A tyrosine in a loop of the target, surrounded by side chains from the binder's CDR1 and CDR2, marked the site of this modelled interface. The target was a SET domain-containing protein from the Microgenomates group, possibly a single domain of it, and the binder was a nanobody.

Target: MYLPIKIGLSPTLKIRGIIAVEDICKDQIIERCPILLIEVKQESLIKDTPLNNYIFEWNKEYIAIVLGYGSLYNHSYRPNARYAHNYQDKLTIFRAIKDIKKGEEIFVNYNYVPTSKAKLDLEISSLDKTYNTKRLGKVR

Starting nanobody: QVQLQESGGGLVQPGGSLRLSCAASGSLDDLFYVGWYRQPPGKQREWVATISNVDRTLYADSVKGRFAISRDNAKNTVYLQMNDLKPEDTAVYYCNALHNGDLSWGQGTQVTVSS

The structures and effects on binding described here were a prediction model's best guesses, and none was measured. Numbering ran sequentially along each chain, without an antibody scheme, making that tyrosine Y112. Each mutant was built from the incumbent, the best design so far, and compared with it.

## S52I and R56D

In the binder's CDR2, S52 rested against target Y112, and R56 formed a salt bridge with target E57. Relative to the incumbent, S52I with R56D was predicted to disfavor complex formation strongly, and the pair was dropped. The model could not place this mutant reliably. An aspartate facing E57 probably turned attraction into repulsion, although the isoleucine may have contributed.

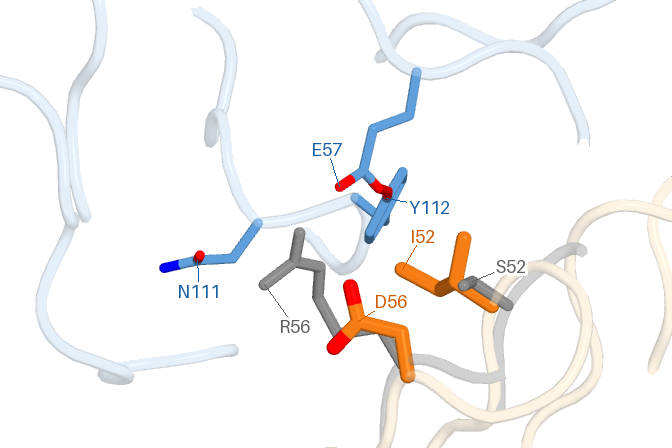
Binder mutations S52I and R56D near target E57, N111 and Y112, with the mutant laid onto the earlier pose, old side chains gray, new ones orange and target residues blue. Dashes in these pictures mark polar contacts in a single prediction; the text counts only contacts that most of the models share.

## N100Y

N100Y altered a CDR3 asparagine that lay against target N86. Predicted affinity was lowered, and the incumbent stayed. No dependable binding geometry emerged, so it could only be inferred that a bulky ring suited this spot poorly.

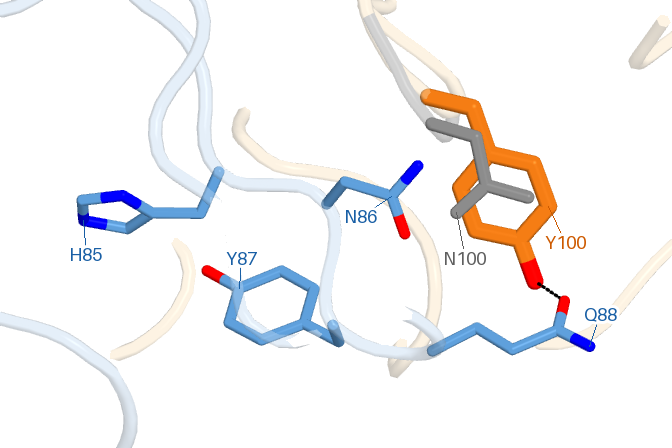
N100Y with target H85, N86, Y87 and Q88.

## R56T

R56T changed only the arginine paired with target E57. The computed verdict was strongly unfavorable, and the mutant, whose pose was uncertain, was discarded. Threonine lacked both the reach and the charge for a salt bridge, suggesting that losing this pairing was costly even without repulsion.

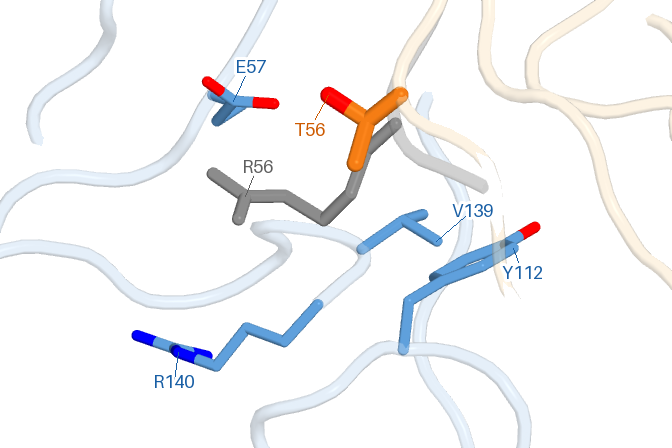
R56T with target E57, Y112, V139 and R140.

## V54N and R56Y

V54N replaced a CDR2 valine touching target N59 and K60, while R56Y replaced the partner of target E57. Benchmarked against the incumbent, the mutant ranked far lower for predicted binding and was rejected. Its placement was unresolved. The missing salt bridge could have explained this, leaving the effect of V54N unknown.

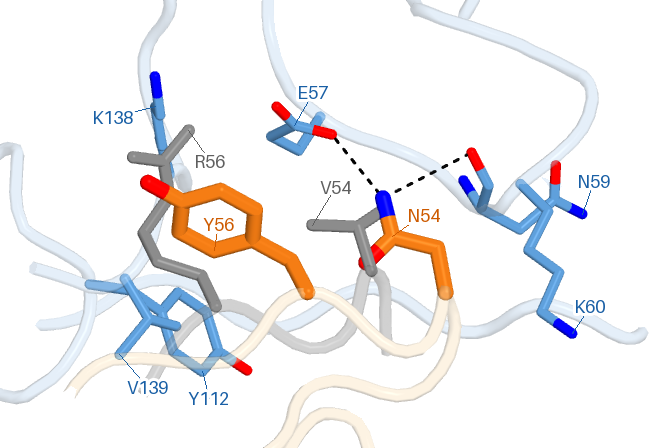
V54N and R56Y with target E57, N59, K60, Y112, K138 and V139.

## D55R and L103A

D55R reversed a CDR2 charge paired with target K60, and L103A shortened a CDR3 leucine that grazed target R82. Together they seemed to leave modelled affinity about where it was, so the incumbent stood. R55 put a like charge near K60, and A103 made no lasting contact. Binder Y33 and R56 gained contacts with target R140, which may have offset the loss, or the K60 bridge may have been worth little.

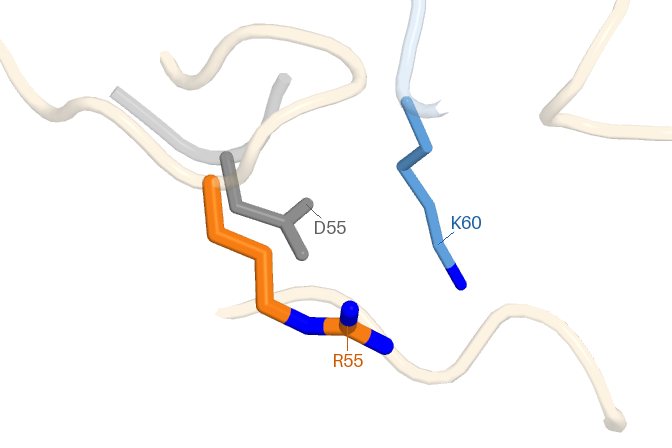
D55R with target K60.

## L98D and N100Q

In CDR3, L98 lay against target R82 and A84, and N100 against target N86. L98D with N100Q was predicted to favor complex formation, and this mutant became the incumbent. D98 kept the A84 contact and hydrogen-bonded to target Y112. Q100 bonded through its backbone to N86 and through its side chain to the backbone of target Y87 and Q88. These polar contacts probably helped, but neither mutation could be credited separately.

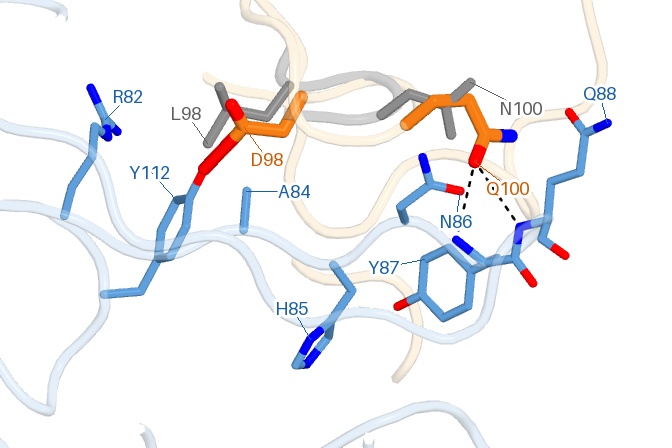
L98D and N100Q with target R82, A84, H85, N86, Y87, Q88 and Y112.

## G101K

G101K added a long, charged side chain to a CDR3 glycine whose backbone hydrogen-bonded to target H85 and R95. Predicted affinity fell sharply, and the glycine stayed. K101 held no stable contact, and neighboring Q100 lost its bonds to target N86 and Y87. The lysine probably could not fit where the loop ran so close to the target.

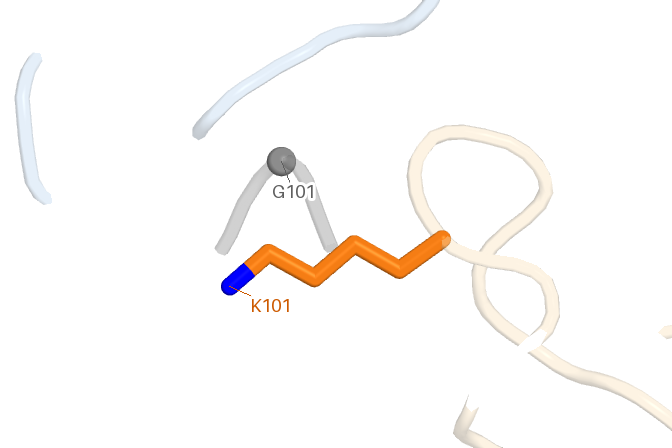
G101K, with the old binder laid onto the new pose and no target residue near enough to draw.

## Q100V

Q100V replaced the glutamine bonded to target N86, Y87 and Q88. The prediction was unfavorable, and glutamine was retained. Valine still touched N86 but made none of those hydrogen bonds, and binder D102 lost its salt bridge with target R95. This target loop appeared to prefer a flexible amide.

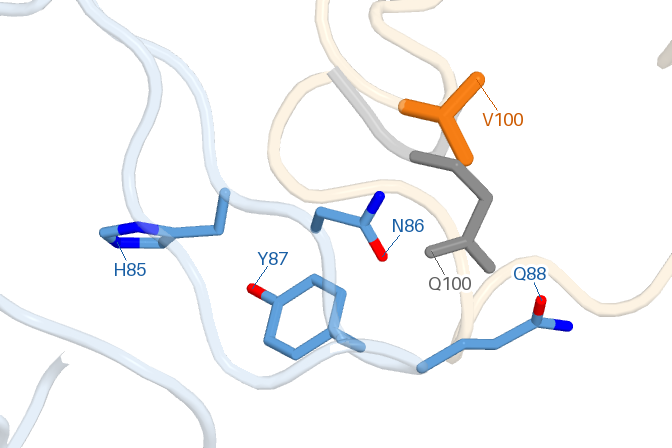
Q100V with target H85, N86, Y87 and Q88.

## R56W

R56W replaced an arginine that now touched target R140 as well as pairing with target E57. The mutant ranked below the incumbent for predicted binding and was set aside. Tryptophan kept the R140 contact, and binder Y33 gained one, but the salt bridge was gone. The broad ring may have compensated in part.

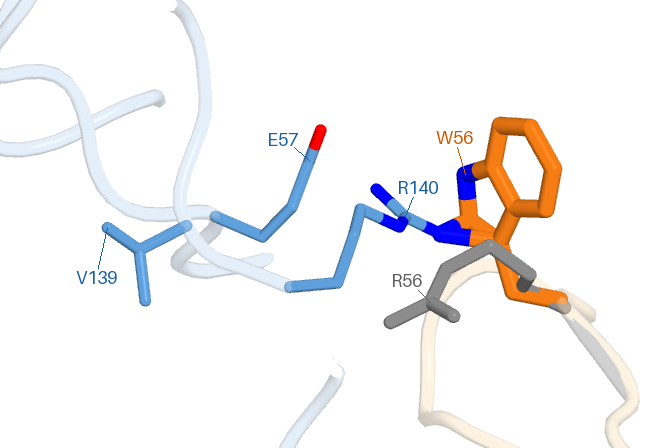
R56W with target E57, V139 and R140.

## R56A

R56A cut the side chain that reached target E57 and R140 back to a methyl group. This left expected affinity far lower, and the arginine stayed. The model found no convincing pose. Since alanine was unlikely to clash, the loss of the arginine's own interactions was the probable cause.

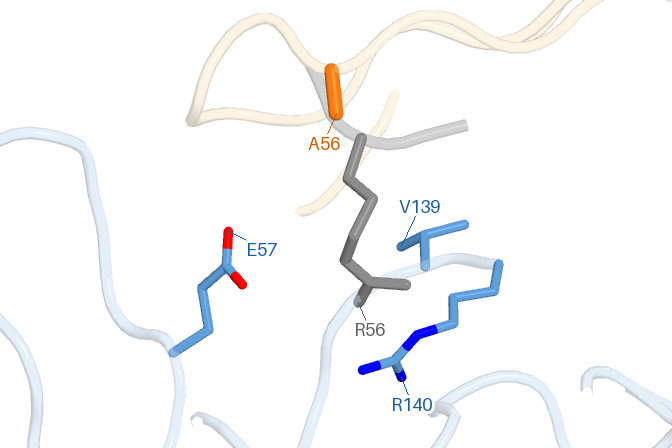
R56A with target E57, V139 and R140.

## R56Y

R56Y, this time alone, put a phenol in place of the arginine contacting target E57 and R140. It was predicted to disfavor complex formation strongly and was not kept. The pose was again uncertain. An aromatic ring apparently could not stand in for the charge, though the contacts did not explain why tyrosine fared worse than tryptophan.

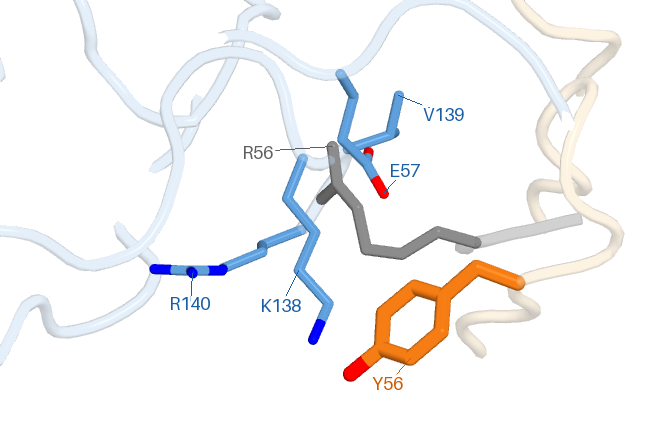
R56Y with target E57, K138, V139 and R140.

## S52L

S52L enlarged a CDR2 serine that, in this incumbent, only brushed target E57. Computed affinity was lowered, and serine was retained. Leucine reached target Y112, but binder N53 lost a hydrogen bond to the backbone of target W58, and binder V54 traded target K60 for E57. The added bulk probably shifted the loop.

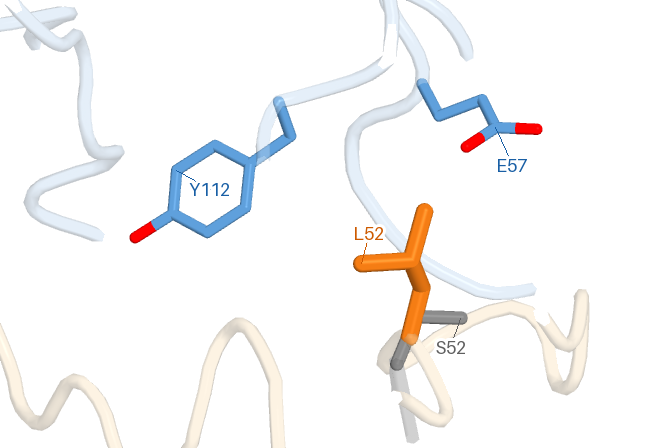
S52L with target E57 and Y112.

## G101A

G101A added a methyl group to the glycine whose backbone bonded to target H85 and R95. The computed verdict was favorable, and the mutant became the incumbent. Alanine kept the H85 bond and nestled against target A84 and I93, although the bridge from binder D102 to R95 was lost. A small hydrophobic recess seemed to have room for a methyl group but not for lysine.

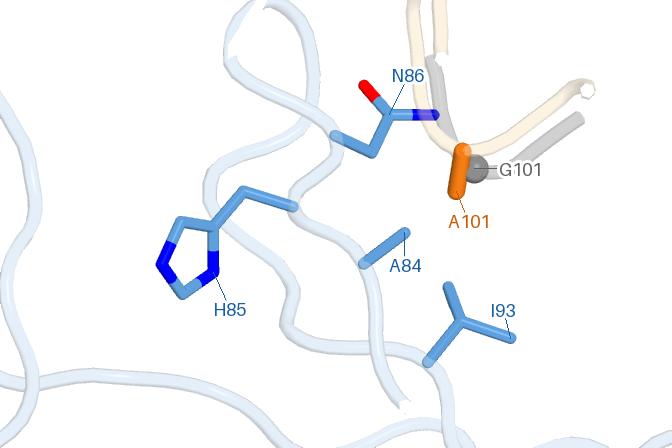
G101A with target A84, H85, N86 and I93.

## Y33D and L103F

Y33D replaced a CDR1 tyrosine that now hydrogen-bonded to target E57 and leaned on target Y112, while L103F enlarged the leucine skimming target R82. The mutant ranked far below the incumbent for predicted binding and was dropped. D33 still touched Y112 and F103 met R82, but binder F32, D98 and Q100 all lost contacts. A carboxylate near E57 may have been repelled, or the phenylalanine may have displaced CDR3.

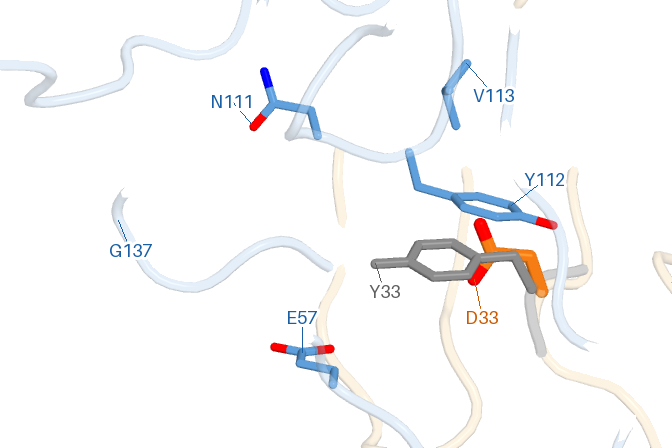
Y33D with target E57, N111, Y112, V113 and G137.

## Y33S

Y33S put a small, neutral residue in place of the same tyrosine beside target E57 and Y112. It left predicted affinity higher and was carried forward. Serine made no persistent contact itself. Binder F32 moved from target E57 and Y87 to A84, framework W47 gained target T115, and S52 met Y112. Removing the ring may have let these neighbors settle more snugly.

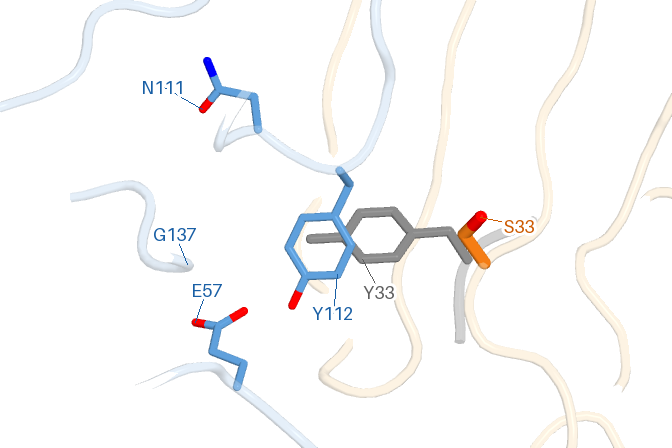
Y33S with target E57, N111, Y112 and G137.

## L58H and L103P

Binder L58, in CDR2, lay against target N111 and Y112, and L103 now rested on target R82. L58H with L103P was predicted to disfavor complex formation strongly, so both leucines stayed. Histidine made only glancing contacts with target N111, A118 and R140, proline lost R82, and binder F32 slipped off target Y83 and A84. Poorer hydrophobic packing or a proline-distorted CDR3 could have been responsible.

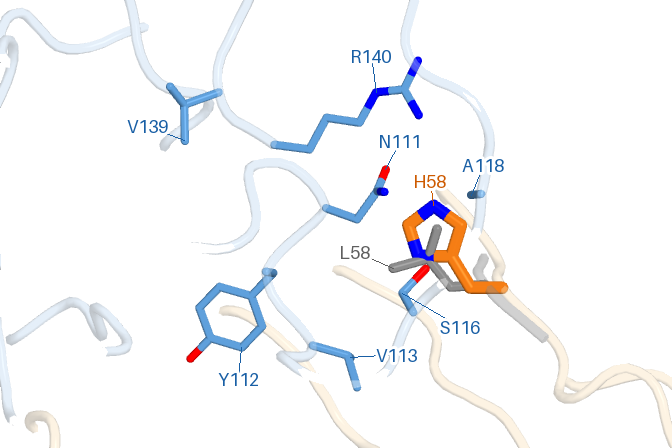
L58H with target N111, Y112, V113, S116, A118, V139 and R140.

## L58Y and A101P

L58Y replaced the leucine against target N111 and Y112, and A101P replaced the alanine that now touched target I93 and bonded through its backbone to target R95. Predicted affinity dropped steeply, and the incumbent stood. Tyrosine kept the leucine's contacts, added target V113 and hydrogen-bonded to the N111 backbone. Proline kept the R95 bond but lost I93. Its rigid ring may have outweighed the tyrosine's new contacts, but neither mutation was tested alone.

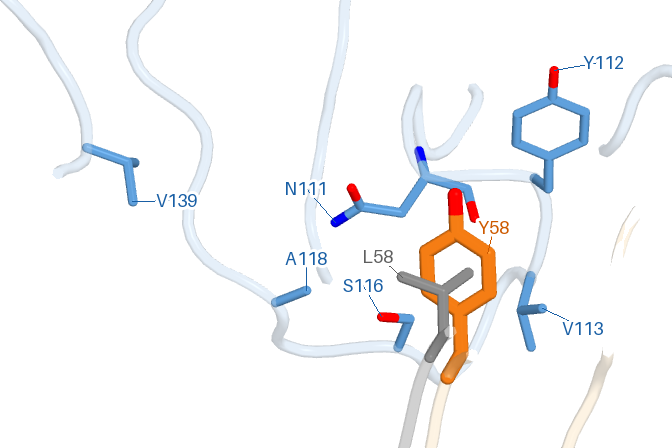
L58Y with target N111, Y112, V113, S116, A118 and V139.

## What the predictions favored

The best design carried Y33S, L98D, N100Q and G101A. It ranked far above the start for predicted binding, and its interface was modelled with confidence.

Final nanobody: QVQLQESGGGLVQPGGSLRLSCAASGSLDDLFSVGWYRQPPGKQREWVATISNVDRTLYADSVKGRFAISRDNAKNTVYLQMNDLKPEDTAVYYCNADHQADLSWGQGTQVTVSS

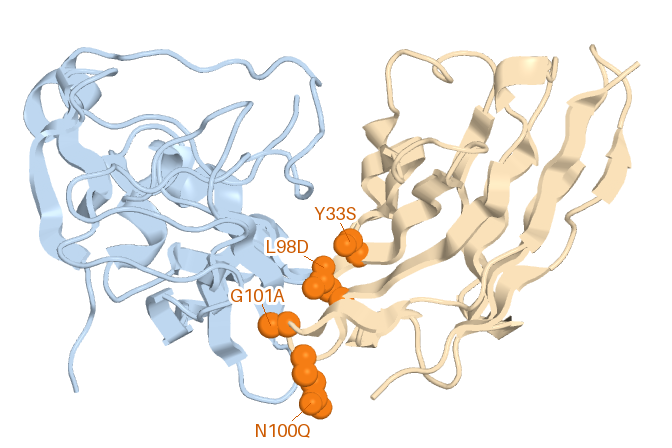
The whole final complex, with the target pale blue, the binder pale orange and side chains that differ from the start as orange spheres.

Above all, the predictions favored arginine at binder position 56, opposite target E57, since every replacement fared worse. Binder F32, W47 and L58 supplied hydrophobic packing against target Y83 to H85 and the loop around Y112, though F32 and W47 were never varied. Nearby, small neutral side chains were preferred, with serine beating tyrosine at 33 and leucine at 52.

In CDR3, the predictions favored glutamine at 100 beside target N86 and Q88, and alanine at 101 against target I93. Binder D98 and D102 finally paired with target R82 and R95, although their separate worth was untested. The features to avoid were loss of the charge at 56, bulk at 52, lysine at 101 and tyrosine or valine at 100. Proline in CDR3 and aspartate at 33 were also suspect, but had appeared only alongside other mutations.